Fitting a Three-Helix Minibinder to a Clp ATPase Subunit

The surface we are covering belongs to the ATP-binding subunit of an ATP-dependent Clp protease from Mycoplasmatota. At one end, helical residues I14, L18 and F21 lie beside strand residues M1 and F113. From there it runs past F170 to a helix bearing D181 and S185, with A227 and I231 nearby.

The target sequence: MFFTGPTGTGKTEISKALAEFIFGSENHLIRFDMSEYNLEHSDQKLIGAPPGYEGHEAGGQLTNAIKEKPFSIVLFDEIEKAHGRILDKFLQILEDGRLTSSKGELVDFSETFIIFTSNLGVSEVGKQGSDSSDEETRRTFTKTVENHFNKELKRPEILNRIGVKNIVPFNFISDNQIKKDIITSKFNQLNNWLKREKNIKLSELNDEQWKTLIFKINQIYDKSLGARGLIACFQSIFVDILSNYLFCIHNDIQNHLNNPSENQDYLIIDTVFEDDKISFIKK

The starting binder, 87 residues long: DKEKKKFRKDIMKLAIELVKLLSAFKEVMKLLDKEERKEIMKVLRKKMEKILERLEKKHPKFKGFYDIFLKRFDKILEKFDKEVDKN

Co-folded model of the target and the binder:
Amino acid sequence: MFFTGPTGTGKTEISKALAEFIFGSENHLIRFDMSEYNLEHSDQKLIGAPPGYEGHEAGGQLTNAIKEKPFSIVLFDEIEKAHGRILDKFLQILEDGRLTSSKGELVDFSETFIIFTSNLGVSEVGKQGSDSSDEETRRTFTKTVENHFNKELKRPEILNRIGVKNIVPFNFISDNQIKKDIITSKFNQLNNWLKREKNIKLSELNDEQWKTLIFKINQIYDKSLGARGLIACFQSIFVDILSNYLFCIHNDIQNHLNNPSENQDYLIIDTVFEDDKISFIKK
Amino acid sequence: DKEKKKFRKDIMKLAIELVKLLSAFKEVMKLLDKEERKEIMKVLRKKMEKILERLEKKHPKFKGFYDIFLKRFDKILEKFDKEVDKN
């Protein structure tokens, strides 16, 4: 598998969960940070130094770990930072399902799940603009990874062994129900704040109004930002417009706050959808 | 054997589906209150059930994995939900 996306999107945390799911425990995760293996001879850290060299008796970090835990998730973080000699070892593992250690021992990887992570594709998705479909965004991530292995590294065989369909973009939400649940959460947080701080209540949106709002957000939001892009779009097309409206009616709000004993607990605000515009009215 | 190798290939596909579902939940979980997270967890669970049902149809000789994987999936989602509540 190949995880692509920004740092801090939970790629390691998800890899731990995968180990628990497949093998029953997070302890089946074995992680290597490729920034520690960026030198030409760094492959000796993974598979061990040759006989007669310093550190030979200790063996390699990777080969020792797999001998101890042959049923594991092996995570190689930030694969773009690895030296090219390390990539040769990865190819051997992916092709043959095994590697010979520096001690001459055959180490079997056939029962492991190999994960690579990278930041590839994040910049390229940002260049597409907000009009891109979810499918186009996924294709941009996939193509960036393909270009990296096929053209920059000139190692198409590595990607062929991983499989293009096994590239997973992080910080990318394609499920419309999850998108709706995110925006519903923000709507409810806003409404709770308005009730508490301003004695204002937004009327609930009906099903058609929700469909209209989600459709508009889907056309506009910056997909490269994931959930933050959805929220930023909702802020811009809904919250900011509401803020401007509430500023325009601040006298009515003050009058309502000063007369809480009248038979209305809240000043009711309705949302109006007209000609692809969102506006508000006092009820 | 061939059936075992086919099953392992489909377990890799299941692993990819798991990662997609958990990535989506990880993206949103701090943005939602507890009731909202419960609703998303129901959506994710239903998706996993459909994936596991298809896998079970493909591999009738391998029994017992549906309940094991679904239980582990539920446990993982609950763990992520609890981590949010600690804040």

All structures and binding outcomes here are computed estimates, and none has been measured. Each variant is built on the best design so far and compared with it, and every substitution is in the binder.

We begin with S23G/E36L. S23, in the first helix, rests on target F170, and E36, in the second, on target S185. The modelled interaction gets weaker. L36 reaches target T184 as well as S185, but G23 only grazes F170. Glycine offers no side chain and favors helices poorly, which may explain the loss.

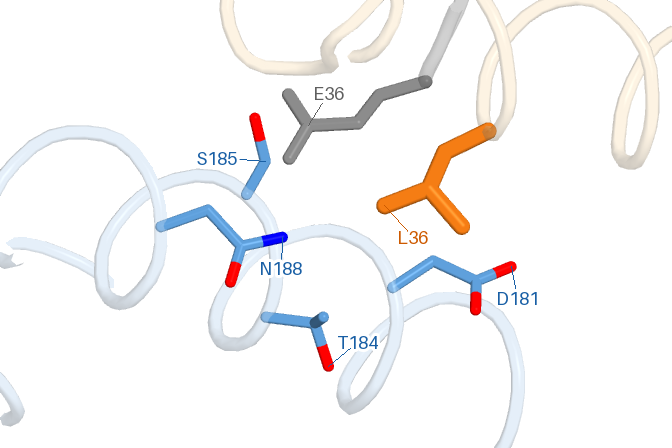
E36L near target T184 and S185, with the old side chain gray, the new one orange and target residues blue. Dashes in these pictures mark polar contacts in a single prediction; the text counts only contacts that most of the models share.

In A15P/K20V/M48Y/E83S, the outgoing A15 and M48 touch target L18 and F21, respectively, while K20 and E83 sit near like charges, target R138 and E13. This combination is predicted to impair binding severely. Both repulsions go and Y48 keeps F21, but binder R8 and I11 lose contacts around target S110 to F113. P15 meets target I22 and F113, yet proline interrupts helical hydrogen bonding and is my main suspect.

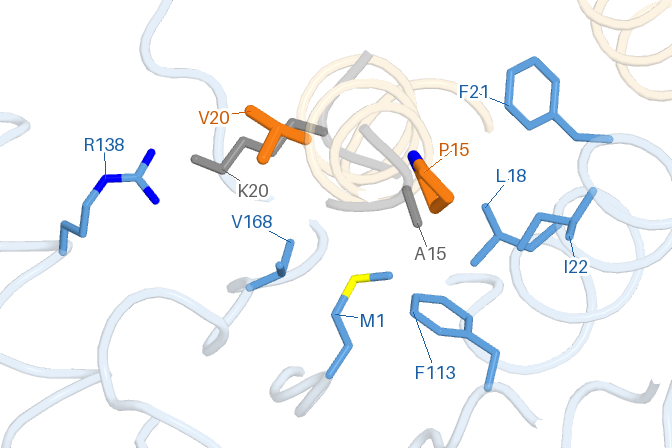
A15P and K20V with target L18, I22, F113, R138 and V168.

A15L/S23L enlarges two small residues on the first helix, which contact target L18 and F170, respectively. The modelled interface improves, and this becomes the best design so far. L15 spans target M1, F21 and F113, while L23 stays on F170. The leucines probably bury more hydrophobic surface, outweighing the lost salt bridge from binder R8 to target E111, though we cannot divide the credit between them.

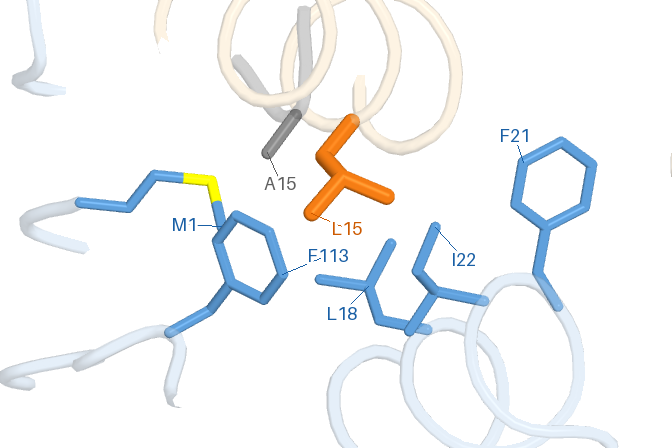
A15L among target M1, L18, F21, I22 and F113.

Next comes K20D/K26Y/L31V/D33E. K20 is near target R138, K26 pairs with target E13, L31 lies against target A227, R228 and I231, and D33 skims target Q189. Predicted binding hardly moves, so we keep the leucine design. V31 holds the same neighbors, and Y26 trades the salt bridge for contact with target G10. Relieving the repulsion at position 20 may offset that trade.

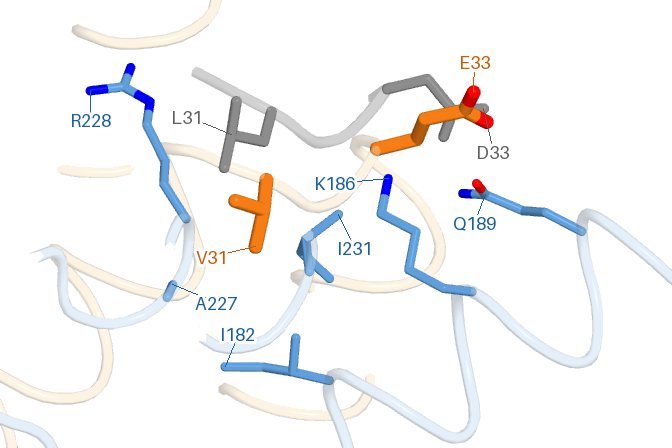
L31V and D33E near target K186, Q189, A227, R228 and I231.

L23A/L31D takes one leucine off target F170 and another off the patch around target A227. The modelled interaction is about as strong as before. A23 still touches F170, and D31 hydrogen bonds with target A227 and R228. Unless those bonds mask a loss, this suggests that L15 supplied more of the earlier gain than L23.

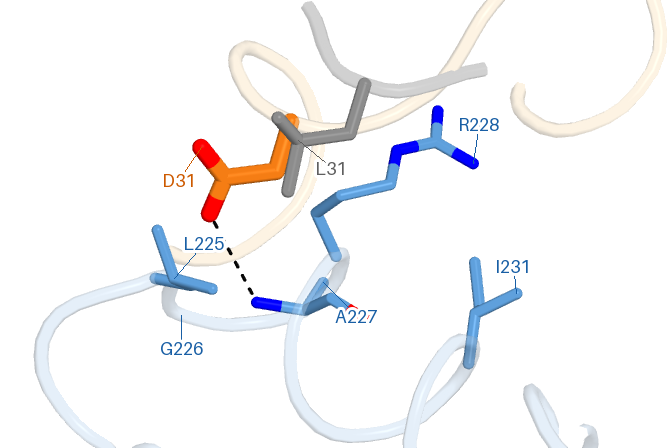
L31D beside target A227, R228 and I231.

With I40N/K79N, we replace an isoleucine lying against target D181 and a third-helix lysine paired with target E20 and E26. No real change in binding is expected. N40 hydrogen bonds to target S185, while N79 has no lasting partner. Exposed salt bridges often contribute little, which could be the case here.

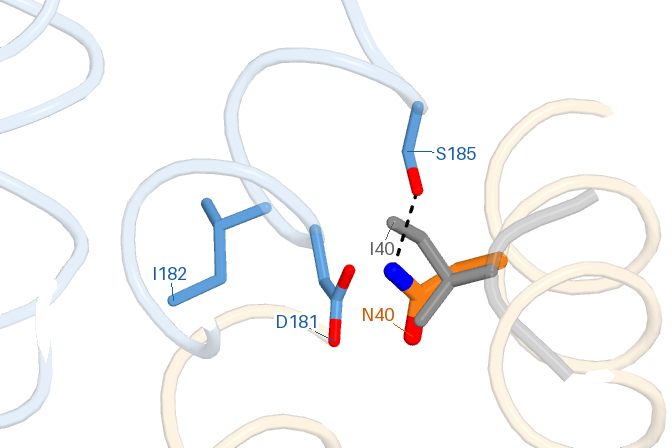
I40N with target D181, I182 and S185.

Now consider L18Y/E27P. Binder L18 nestles against the target's own L18 and F21, whereas E27 only brushes the region around target N171 and A227. The pair is predicted to destabilize the complex. Y18 keeps its neighbors and adds a hydrogen bond to the backbone of target A17. P27 makes little contact, and the residues flanking it lose some packing, so proline may again be distorting the first helix.

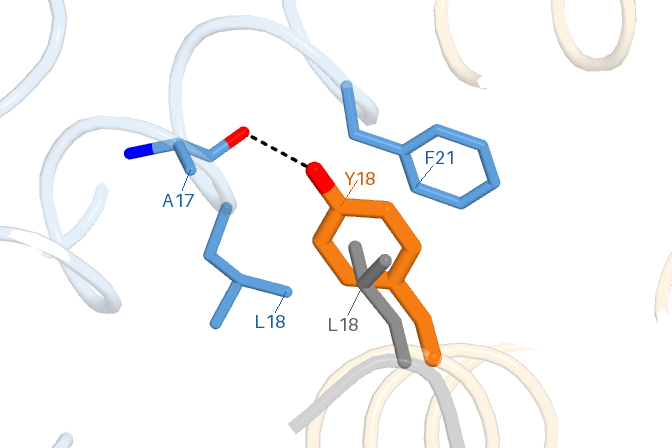
L18Y against target A17, L18 and F21.

I11Y/L15I/V28A/D33H alters I11 on target F113, L15 on target M1, F21 and F113, V28 on target I182 and A227, and D33 at the edge of target Q189. These substitutions are expected to hurt. I15 remains well surrounded and H33 bonds to Q189, but Y11 leaves F113, A28 loses A227, and binder R8 gives up its backbone hydrogen bonds to target S110 and T112. Tyrosine may be too bulky for that corner.

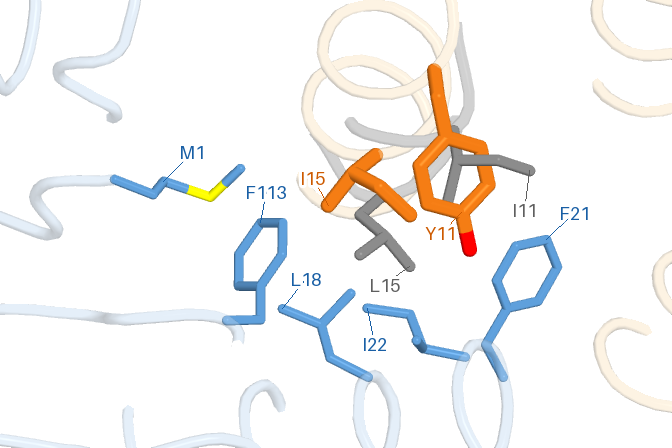
L15I and I11Y with target M1, L18, F21, I22 and F113.

L31N/I76T puts polar residues where L31 covers target A227, R228 and I231 and I76 covers target A17, E20 and F21. The modelled interface holds roughly steady. N31 makes a backbone hydrogen bond to R228, and T76 scarcely reaches A17. Much packing disappears, and the contacts do not explain why it costs so little.

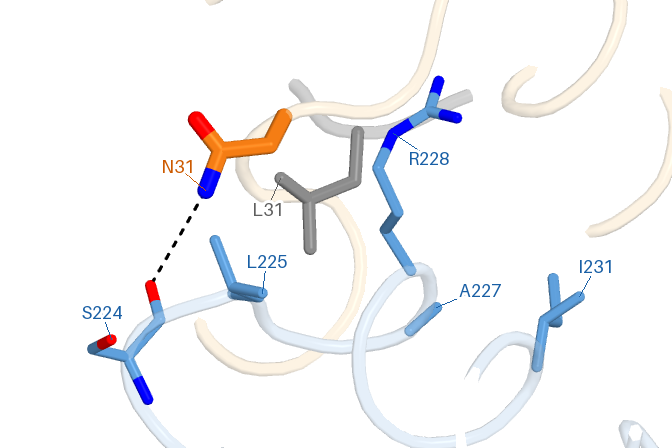
L31N near target A227, R228 and I231.

We turn to R8K/E27Q/I40L/V43A. R8 bonds to the backbone of target S110 and T112, E27 sits loosely near target N171, and I40 and V43 both touch target D181. The set is predicted to stabilize the complex, so all four substitutions carry forward into the best design so far. K8 preserves the backbone bonds, A43 stays on D181, and L40 adds target I182. Q27 hydrogen bonds to the backbone of target F170 and lies against F172. Its amide can donate a hydrogen bond where glutamate cannot, a plausible source of the gain, although no variant isolates it.

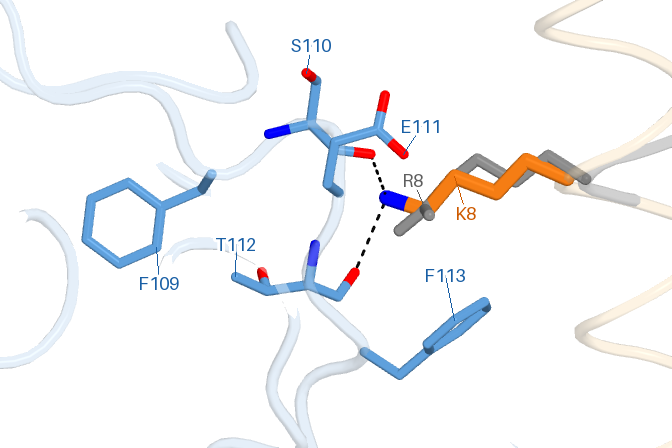
R8K beside target S110, E111, T112 and F113.

In K47Q/F69N, the lysine contacts target Q177 and I178 and forms a salt bridge with D181, while the phenylalanine leans on target F21 and I22. The effect on predicted binding is negligible. Q47 hydrogen bonds to D181 and N69 still meets F21, so these partial replacements appear sufficient.

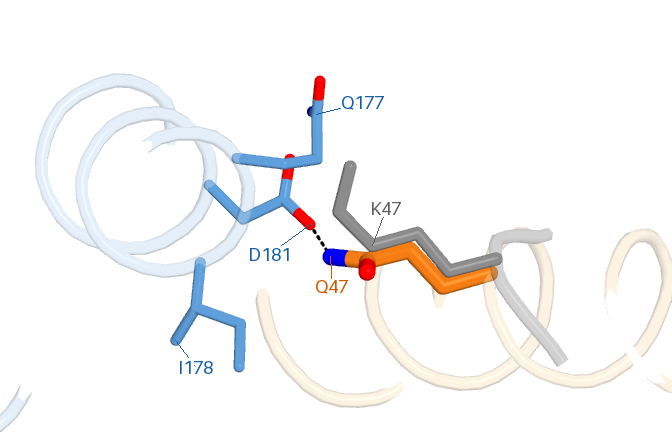
K47Q with target Q177, I178 and D181.

L23F/E39P/K47N/R72Y changes L23 on target F170, E39 on target S185 and N188, K47 at target D181, and R72, which bonds to the backbone of target F21. Here the modelled interface deteriorates sharply. F23 and N47 retain F170 and D181, but P39 nearly lets go, Y72 lacks the backbone bond, and binder K8 loses its hold around target S110. A proline in the second helix or crowding by the new rings could be shifting the binder.

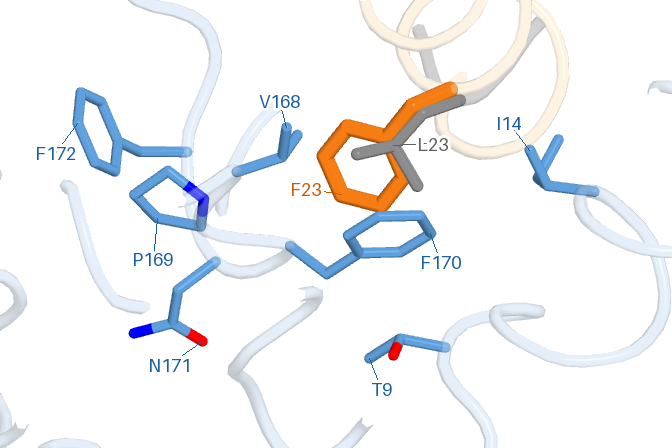
L23F near target I14, V168, F170 and F172.

Take K20Y/L40Y/F69V/R72K. K20 is at the fringe of target I178, L40 sits on target D181 and I182, and F69 and R72 both contact target F21. The modelled interaction gets much weaker. Y20 finds target V168 and P169, Y40 keeps its partners, and K72 retains the backbone bond to F21. However, V69 loses target I22, K72 loses target G24, and binder K8 again comes away from its site. The bulky tyrosines may alter how the binder sits, but the cause is uncertain.

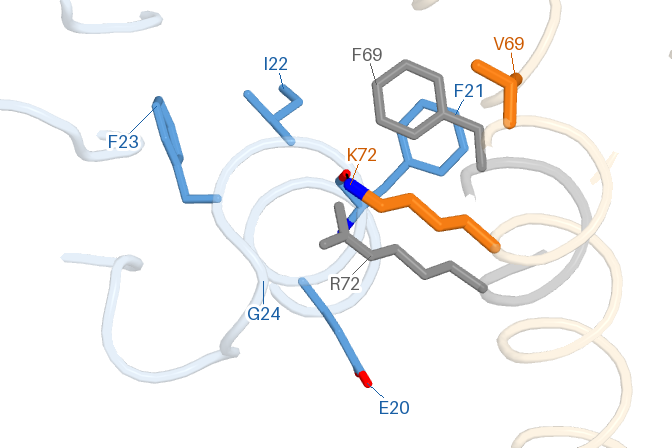
R72K and F69V beside target F21, I22 and G24.

K4N/K75Y replaces one lysine paired with target E111 and another that hardly reaches target E20. This is expected neither to help nor to hurt. N4 has no consistent contact, Y75 rests on E20, and binder K79 loses its salt bridge there. These peripheral charge pairs seem dispensable.

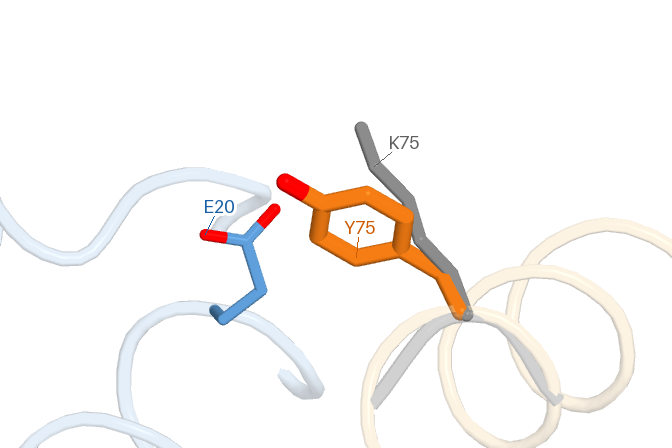
K75Y next to target E20.

For L31F/E39D, the starting points are L31 against target A227, R228 and I231, and E39 hydrogen bonded to target N188. The complex is predicted to be about equally stable. F31 covers the same patch, and D39 bonds to target Q189 instead. Both sites apparently have room for alternatives.

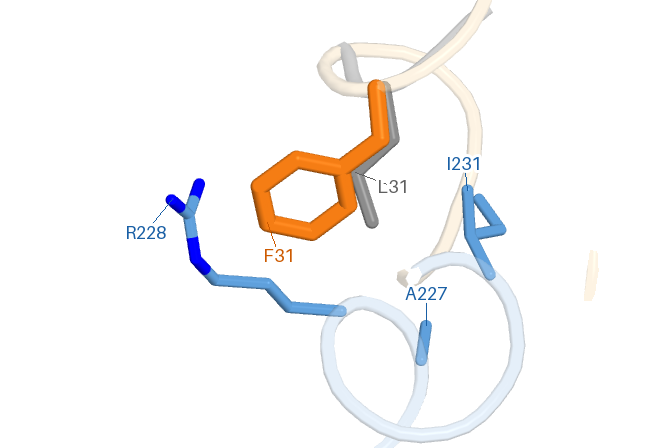
L31F with target A227, R228 and I231.

K75R/I76Y changes neighbors on the third helix, with K75 just within reach of target E20 and I76 against target A17, E20 and F21. A large impairment of binding is predicted. R75 finds no stable partner. Y76 touches A17 and F21, but binder L14 and L15 lose F21, and Q27 loses its bond to target F170. Since threonine was tolerated at 76, the likely problem is excess bulk displacing the first helix.

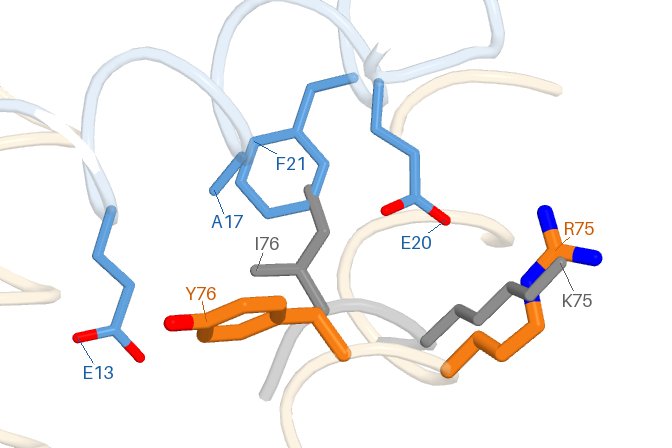
I76Y and K75R near target E13, A17, E20 and F21.

The best design overall therefore combines A15L/S23L with R8K/E27Q/I40L/V43A. It is predicted to bind far better than the starting design, and its interface is modelled with confidence.

Its sequence: DKEKKKFKKDIMKLLIELVKLLLAFKQVMKLLDKEERKELMKALRKKMEKILERLEKKHPKFKGFYDIFLKRFDKILEKFDKEVDKN

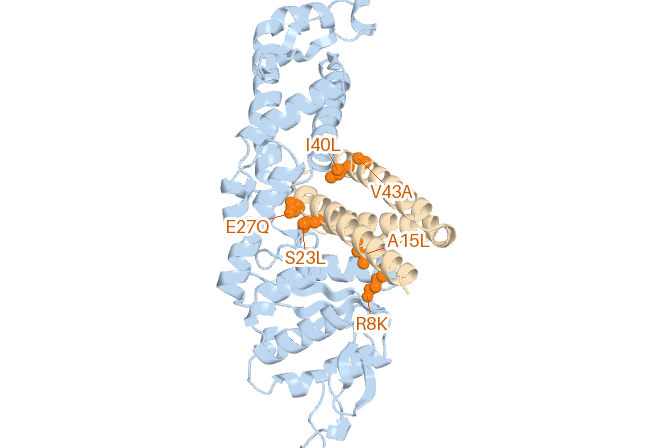
The whole final complex, with the target pale blue, the binder pale orange and side chains that differ from the start as orange spheres.

So what does this target want? The predictions favor a first helix that lays aliphatic side chains from binder positions 11, 15, 18 and 19 across the target's hydrophobic patch of M1, L18, F21 and F113, with leucine at 15. They favor lysine or arginine at binder 8, bonding to the backbone of target S110 and T112, a contact lost in several of the weaker variants. The preferred design also has glutamine at 27 for the target's F170 backbone, leucine at 40 against target I182, and arginine at 72 beside target F21. Leucine or alanine serves at 23. Position 31 accepts varied chemistry, and the outer salt bridges appear negotiable.

The predictions argue against proline within the helices, glycine at 23, and tyrosine at closely packed positions such as 11 and 76. Each of these came with other substitutions, so the warnings remain inferences. Above all, the models favor side chains that fill the hydrophobic surface while leaving the first helix seated along its whole length.